The target is an SMI1/KNR4 family protein from Gammaproteobacteria, or possibly one domain of it, and the binder is a nanobody of 113 residues.

Target sequence: MDTTKLSDTKLAALSAAHPTLPSEYFAYLRDVGWGEAVSGRMIYSGPVAPQDVYGATFSRTDIVLLGDDLQGYCFGYDRTASAYGETTPSGDWQAWPADKGLRHHVGA

Starting nanobody: DVQLVESGGGLVQPGGSLRLSCAASESLSNIKILAWYRQGPGEQRELVAVIFLSGRALYADSVKGRFTISRDNAKNMVYLLMSNLRPEDTAVYYCNRRGEDPWGQGTQVTVSS

Co-folded model of the target and the binder:
């Protein structure tokens, strides 16, 4: 499908605004881009607060969302645990195994 | 079965404006992510804008600053306000739930003098 790579200027600004996010994520936005990836997942152009998706009562402030699978699950990053993971349709967080990176999980 | 019906397209001169509408057959309160897509002649369908339940929006670089996506959950409507239109914005515009089948008929936008 169609993705749009972020410019170096946008990546620098985004990285500066989100110092706890892994460099792998910014490399993905540079090399693959945001939008509908070949895997069928939607990659956001930057981190999205879970409250924007699940409502203002979502309690986790340590999680940011990076995309979704078009099946009701979002995926993201836990900034405190330094781990990728996913939210169920109801918003429950589950960390992904630490032995694989973002590209592996979102459809390298 | 949620149906999304696009409308508001038309012929407009460069620099002009249009407002596209997307009417949902069911409550938008339960639809967390909505998007506008477009498909130009001979091109693949591309993402234009995404809107989340809160109203937070994301935009393709080619339209950022010129287009505004919004949603009115009470009226079950999603809108795309397009300003400063250019010939390259000519396309059929689709409203969809995160790229899911089925797609609507779309609404044609033609930017030409």
């Amino acid at each position: 499908m169609d993705t749009t790579k972020l410019s170096d200027t946008k990546l620098a600004a985004l990285s500066a605004a989100h110092p706890t996010l892994p460099s792998e994520y910014f490399a993905y936005l540079r090399d693959v881009g945001w939008g509908e990836a070949v895997s069928g997942r939607m990659i956001y152009s930057g981190p999205v607060a879970p409250q924007d998706v699940y409502g203002a009562t979502f309690s986790r402030t340590d999680i940011v969302l990076l995309g979704d699978d078009l099946q009701g699950y979002c995926f993201g990053y836990d900034r405190t645990a330094s781990a990728y993971g996913e939210t169920t349709p109801s918003g429950d967080w589950q960390a992904w195994p630490a032995d694989k990176g973002l590209r592996h999980h979102v459809g390298a | 079965d949620v149906q999304l019906v696009e409308s508001g397209g038309g012929l407009v001169q460069p620099g002009g404006s249009l407002r596209l509408s997307c009417a949902a057959s069911e409550s938008l309160s339960n639809i967390k992510i909505l998007a506008w897509y477009r498909q130009g002649p001979g091109e693949q369908r591309e993402l234009v804008a995404v809107i989340f339940l809160s109203g937070r929006a994301l935009y393709a670089d080619s339209v950022k600053g010129r287009f505004t996506i919004s949603r009115d959950n009470a009226k079950n409507m999603v809108y795309l306000l397009m300003s400063n239109l250019r010939p390259e914005d000519t396309a059929v515009y689709y409203c969809n739930r995160r790229g899911e089948d089925p797609w609507g008929q779309g609404t044609q936008v033609t930017v030409s003098s």

The site includes a helical stretch at target Asp52 to Tyr54, a strand carrying Asp68, and loops bearing Trp34, Glu36, Met42, Tyr44, Val48 and Leu70. Residues are numbered sequentially along each chain, without an antibody numbering scheme. All structures and binding outcomes here are computed, and none is measured. Each design makes swaps in the nanobody and is compared with the baseline, the best design up to that point.

## Design 1: Leu58Ile/Arg98Asn

Leu58, in CDR2, rests against target Trp34 and Tyr44. Arg98, in CDR3, lies along target Leu70 and hydrogen-bonds to its backbone. The pair is strongly disfavored by the calculation, which finds no reliable binding arrangement. Asparagine may lack the reach of arginine, and isoleucine may fit the aromatic patch differently, but their effects cannot be separated.

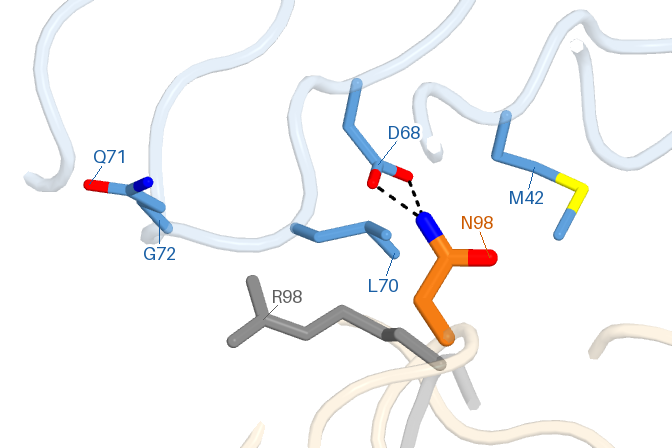
Arg98Asn near target Asp68, Leu70 and Gln71, with the old side chain gray, the new one orange and target residues blue. The close-ups each come from a single predicted structure, whose polar contacts are dashed; only those that persist from model to model count as bonds in the text.

## Design 2: Leu58Tyr/Arg98Lys

The same residues, which touch target Trp34, Tyr44 and Leu70, now become an aromatic and another base. Predicted affinity is far lower, and the nanobody's placement is uncertain. Keeping the positive charge does not rescue this pair: tyrosine may be too bulky, or lysine may miss arginine's hydrogen-bonding geometry.

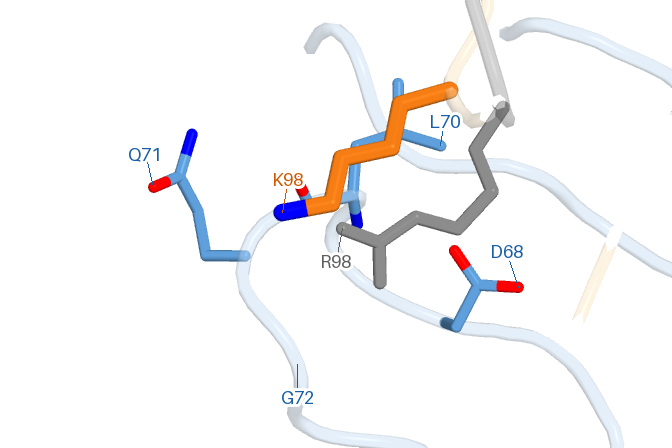
Arg98Lys laid onto the baseline pose, near target Asp68, Leu70 and Gly72.

## Design 3: Ile33His/Arg98His

Ile33, in CDR1, touches target Asp68, while Arg98 holds the Leu70 backbone. The modelled interface deteriorates sharply, leaving no dependable structure. Histidine is shorter than arginine and usually uncharged. The shared loss of Arg98 could explain all the results so far, though it always comes with another swap.

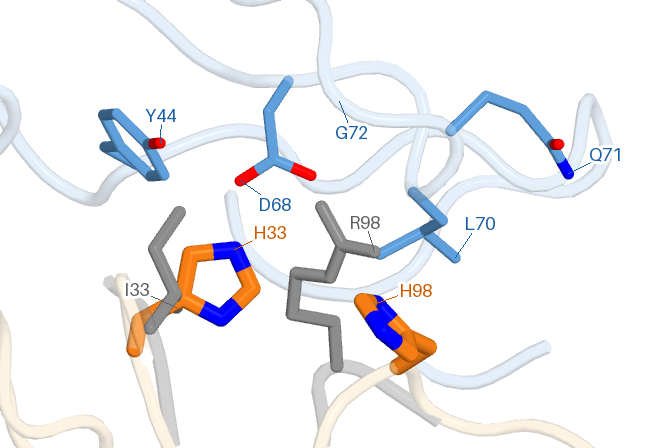
Ile33His/Arg98His laid onto the baseline pose, near target Tyr44, Asp68 and Leu70.

## Design 4: Glu100Tyr

Glu100, in CDR3, only grazes target Leu70. The swap is predicted to be helpful, and this design becomes the baseline. Tyr100 lies against target Gln71, while nanobody Ile33 gains contact with target Val53 and Arg98 forms a salt bridge with target Glu36. Removing a negative charge from a loop facing acidic target residues may matter more than adding the ring.

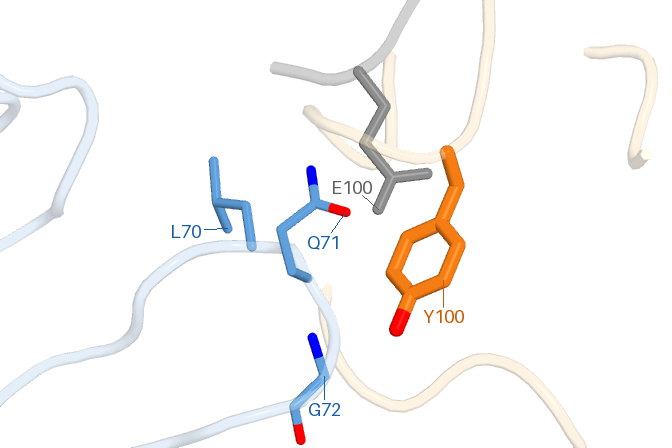
Glu100Tyr near target Leu70 and Gln71, with the old binder laid onto the new pose.

## Design 5: Lys32Arg

Lys32, in CDR1, lies across target Val53 and Tyr54. The swap is predicted to be harmless but no advance, so the baseline stays. Arg32 keeps those contacts and hydrogen-bonds to the backbone of target Pro89, while the salt bridge from Arg98 to target Glu36 disappears. Gain and loss may cancel.

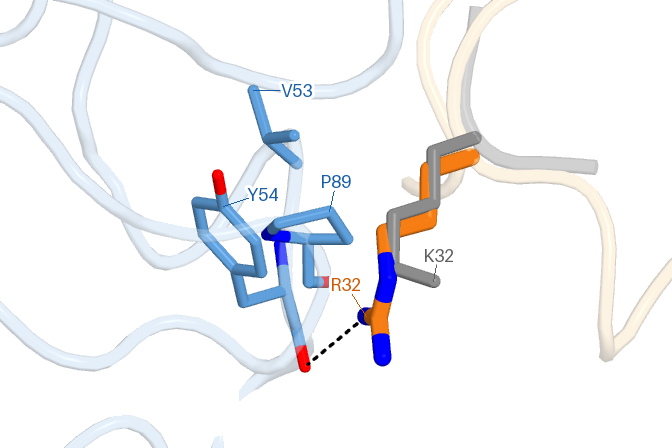
Lys32Arg beside target Val53, Tyr54 and Pro89.

## Design 6: Val50Leu/Phe52Ser

In CDR2, Val50 brushes target Met42, and Phe52 sits among target Tyr44, Val48, Asp52 and Val53. The calculation heavily disfavors the pair and yields no trustworthy complex. Serine probably leaves this largely hydrophobic pocket unfilled, although the larger leucine may also contribute.

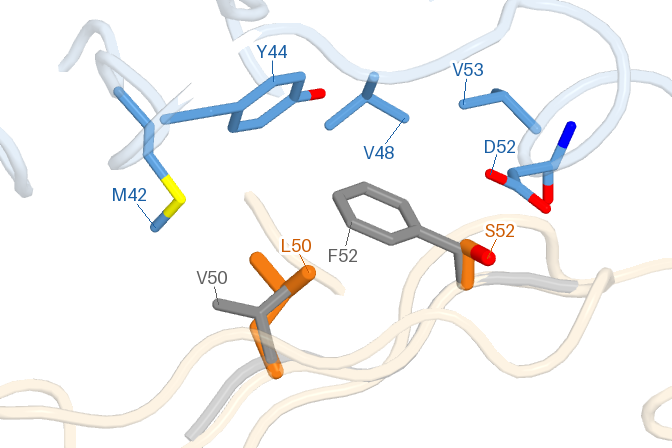
Val50Leu/Phe52Ser laid onto the baseline pose, near target Met42, Tyr44, Val48 and Val53.

## Design 7: Arg56Lys/Gly99Asn

Arg56, in CDR2, forms a salt bridge with target Asp52, and the backbone of Gly99, in CDR3, hydrogen-bonds to target Gln71. Predicted affinity is higher, and both swaps are carried forward. Lys56 lies against target Val48 and Asp52 without the salt bridge, and Asn99 rests on target Leu70. Closer packing may outweigh the lost polar bonds, but neither swap can be credited alone.

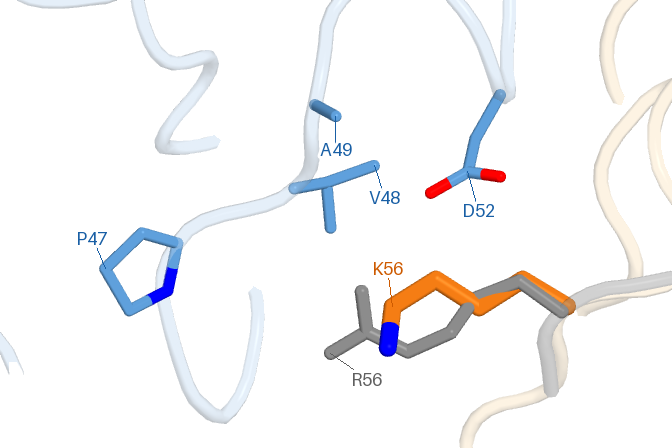
Arg56Lys near target Pro47, Val48 and Asp52.

## Design 8: Lys32Ile/Phe52Val

Lys32 covers target Val53 and Tyr54, and Phe52 now contacts target Tyr44, Val48 and Val53. These swaps are predicted to be very harmful, with no convincing placement of the nanobody. Both new side chains are hydrophobic but short and branched, and may be unable to span the surfaces their predecessors cover.

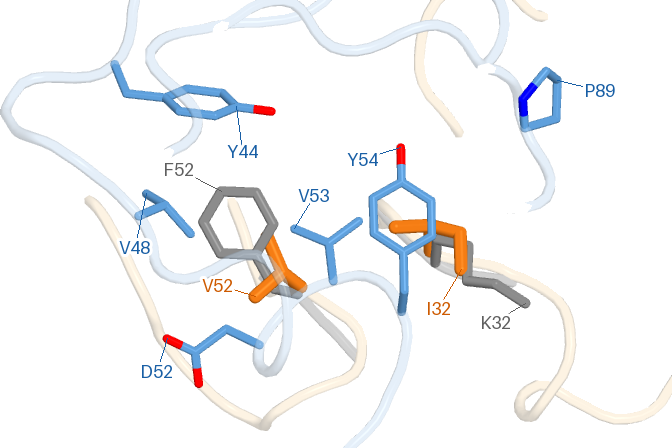
Lys32Ile/Phe52Val laid onto the baseline pose, near target Tyr44, Val53 and Tyr54.

## Design 9: Phe52Glu/Leu58Phe

Phe52 and Leu58 share target Tyr44, with the former also touching Val48 and Val53 and the latter Trp34. Predicted affinity falls steeply, and the complex cannot be modelled reliably. Glutamate would put a charge in a nonpolar pocket next to target Asp52, and a ring at 58 evidently does not compensate.

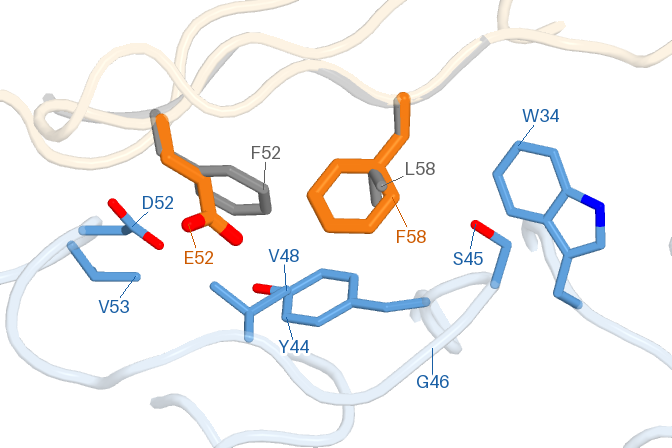
Phe52Glu/Leu58Phe laid onto the baseline pose, near target Trp34, Tyr44 and Asp52.

## Design 10: Tyr100Ser

Tyr100 leans on target Gln71. The calculation is essentially indifferent to the swap, and tyrosine is retained. Ser100 makes only glancing contact with target Leu70 and Gln71. The ring thus appears dispensable, consistent with the earlier gain coming from removal of glutamate.

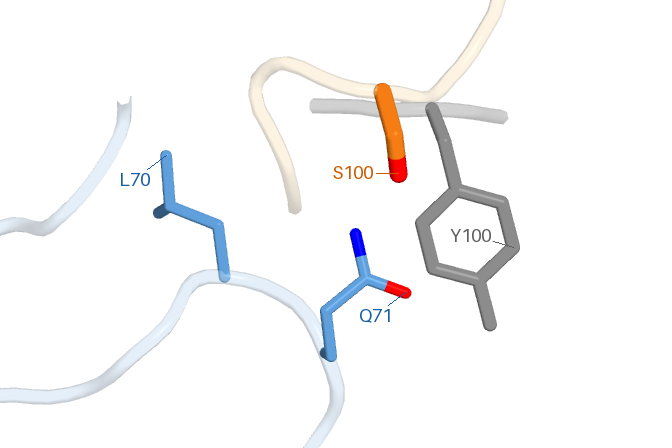
Tyr100Ser beside target Leu70 and Gln71.

## Design 11: Ile33Lys/Phe52Met

Ile33 touches target Val53 and Asp68, next to the pocket occupied by Phe52. The modelled interface deteriorates greatly. Lys33 meets target Met42 instead and forms no salt bridge with Asp68, while Met52 keeps only target Tyr44. Nanobody Lys56 loses target Val48, though Asn99 gains a hydrogen bond to target Glu36. The lost hydrophobic packing probably outweighs that bond.

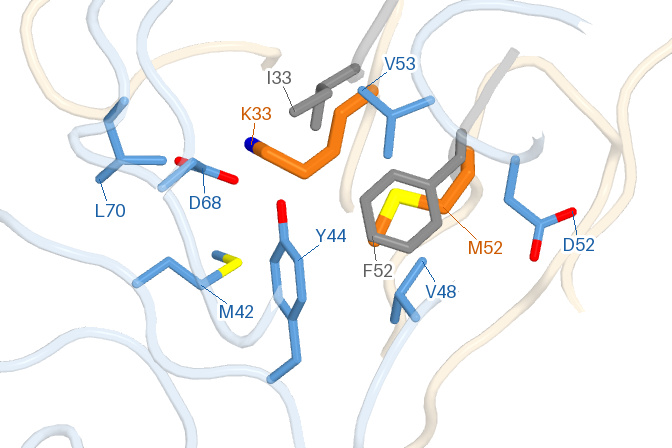
Ile33Lys/Phe52Met among target Met42, Tyr44, Val48, Val53 and Asp68.

## Design 12: Phe52Ser/Tyr100Phe

Phe52 contacts target Tyr44, Val48 and Val53, and Tyr100 contacts target Gln71. The pair is strongly disfavored by the calculation, and no credible complex emerges. Since position 100 tolerates even serine, emptying the pocket at 52 is the likelier cause.

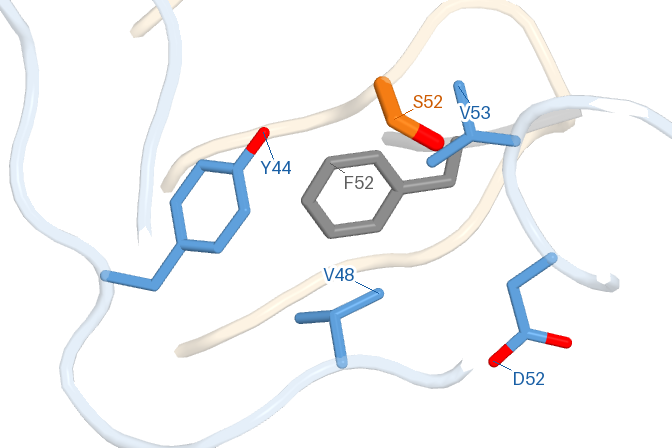
Phe52Ser near target Tyr44, Val48, Asp52 and Val53.

## Design 13: Leu53Val/Ser54His

These CDR2 residues both make backbone hydrogen bonds with target Asp52. Leu53 also touches target Val53, and Ser54 adds a side-chain bond to Asp52. Predicted affinity is much lower, with the binding arrangement unresolved. Histidine may crowd the space that serine's small hydroxyl fits, and valine may strain the loop.

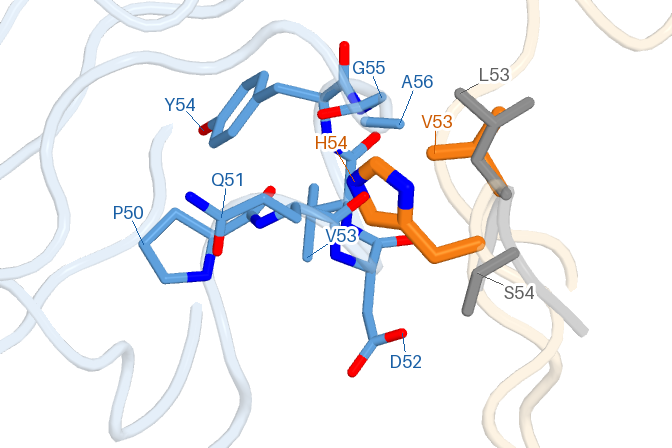
Leu53Val/Ser54His laid onto the baseline pose, near target Gln51, Asp52 and Val53.

## Design 14: Leu53Ile/Tyr100Gly

Leu53 contacts target Asp52 and Val53, while Tyr100 rests on target Gln71. The swaps are predicted to be harmful, and the baseline stands. Ile53 preserves leucine's contacts, and Gly100 makes a backbone hydrogen bond with target Leu70. Elsewhere, nanobody Leu58 loses target Trp34 and Asn99 loses its packing against Leu70. The contacts do not reveal which swap is responsible.

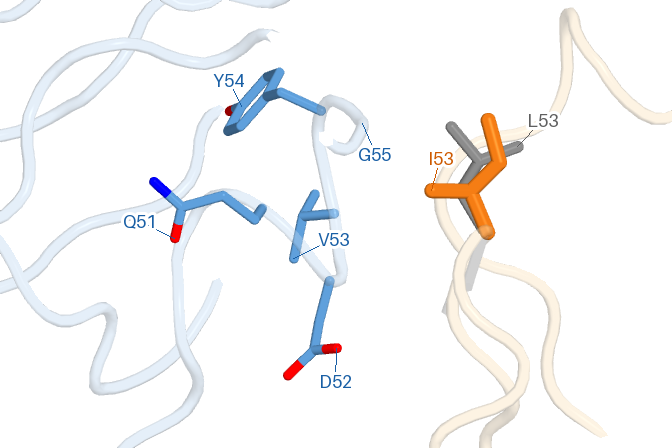
Leu53Ile beside target Asp52, Val53 and Tyr54.

## Design 15: Phe52Tyr

This swap adds a hydroxyl to the ring that sits among target Tyr44, Val48 and Val53. It is predicted to be severely harmful, and the nanobody has no well-defined position. Because the swap stands alone, the effect belongs to position 52. The pocket probably lacks either room or a hydrogen-bonding partner for the hydroxyl.

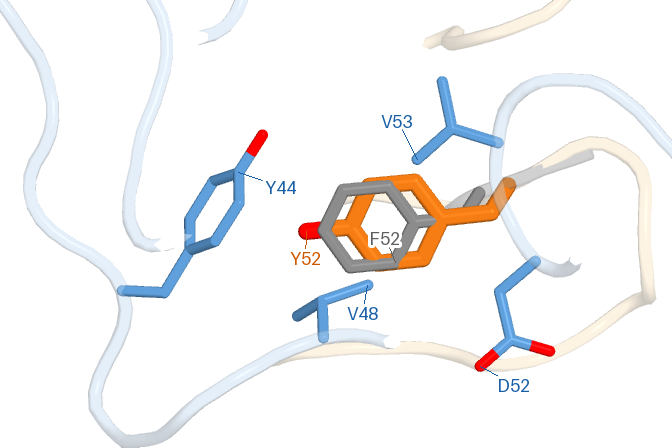
Phe52Tyr laid onto the baseline pose, near target Tyr44, Val48 and Val53.

## Design 16: Tyr59Arg/Tyr100Gly

Tyr59, in CDR2, skims target Trp34, and Tyr100 lies against target Gln71. The modelled interface improves, and this design becomes the baseline. Arg59 remains peripheral, while Gly100 bonds backbone to backbone with target Leu70. Nanobody Leu53 gains target Tyr54, and Arg98 gains packing against target Asp68 and a bond to the Gly40 backbone, although Asn99 stops packing against Leu70.

Glycine may let CDR3 settle closer, and arginine's charge may suit the acidic target. Gly100 also appears in the disfavored design 14, so its value depends on the accompanying swap or is outweighed by it.

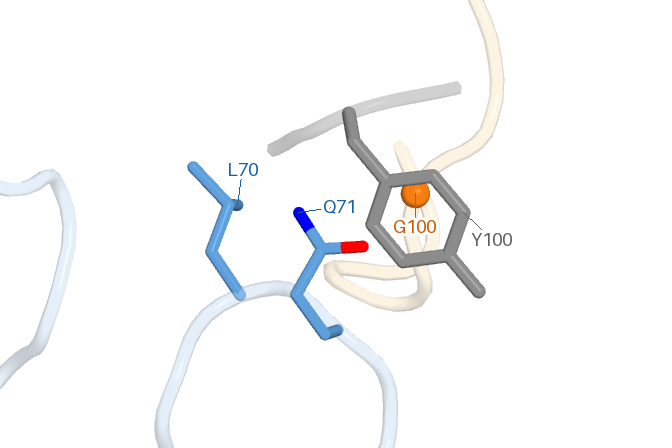
Tyr100Gly near target Leu70 and Gln71, with the old binder laid onto the new pose.

## Design 17: Ile33Val/Arg98Gly

Ile33 touches target Val53 and Asp68. Arg98 now forms salt bridges with target Glu36 and Asp68, bonds to the backbones of Gly40 and Gly72, and lies against Met42 and Leu70. Predicted affinity drops sharply, so neither swap is kept. Val33 and Gly98 hardly reach the target, nanobody Tyr37 loses target Glu36, and Leu53 loses target Tyr54. Removing arginine's network is the probable main cause, though valine may contribute.

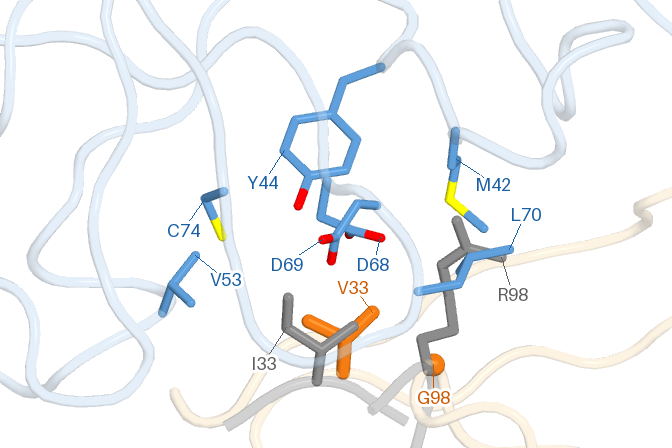
Ile33Val/Arg98Gly near target Met42, Val53, Asp68 and Leu70.

## What the predictions favor

The best overall is design 16, which differs from the start by Arg56Lys/Tyr59Arg/Gly99Asn/Glu100Gly. The calculation favors it over the start by a wide margin and models its interface with confidence.

Final nanobody: DVQLVESGGGLVQPGGSLRLSCAASESLSNIKILAWYRQGPGEQRELVAVIFLSGKALRADSVKGRFTISRDNAKNMVYLLMSNLRPEDTAVYYCNRRNGDPWGQGTQVTVSS

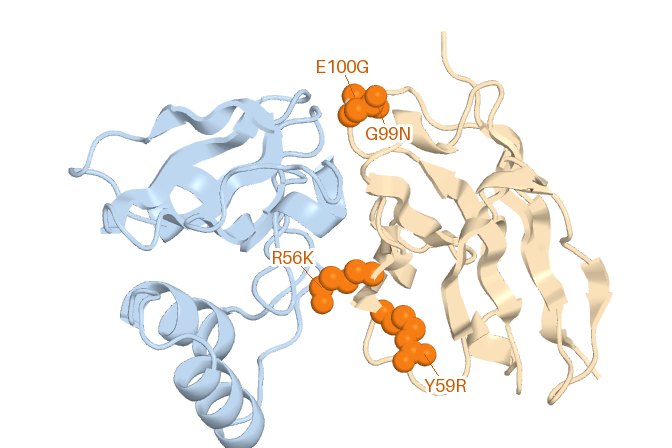
The final complex, with the target pale blue, the binder pale orange and side chains that differ from the start shown as orange spheres.

The predictions favor phenylalanine at nanobody position 52, filling the pocket of target Tyr44, Val48 and Val53, and arginine at 98, reaching target Glu36 and Asp68. Every design replacing either is strongly disfavored, although only Phe52Tyr is tested alone.

Around these anchors, the favored designs keep nanobody Ile33, Leu47, Leu53 and Leu58 against the hydrophobic surface of target Trp34, Met42, Tyr44 and Val53. Nanobody Tyr37 bonds to target Glu36, and the small Ser54 to target Asp52. Either lysine or arginine serves at 32, and lysine at 56 works without a salt bridge. Position 100 needs no large side chain, and in the final model the backbones of Asn99 and Gly100 engage target Leu70.

The predictions argue against smaller or more polar residues at 52, loss of arginine at 98, and glutamate at 100. Replacing Ile33, Leu53, Ser54 or Leu58 also warrants caution, though that evidence comes only from paired swaps.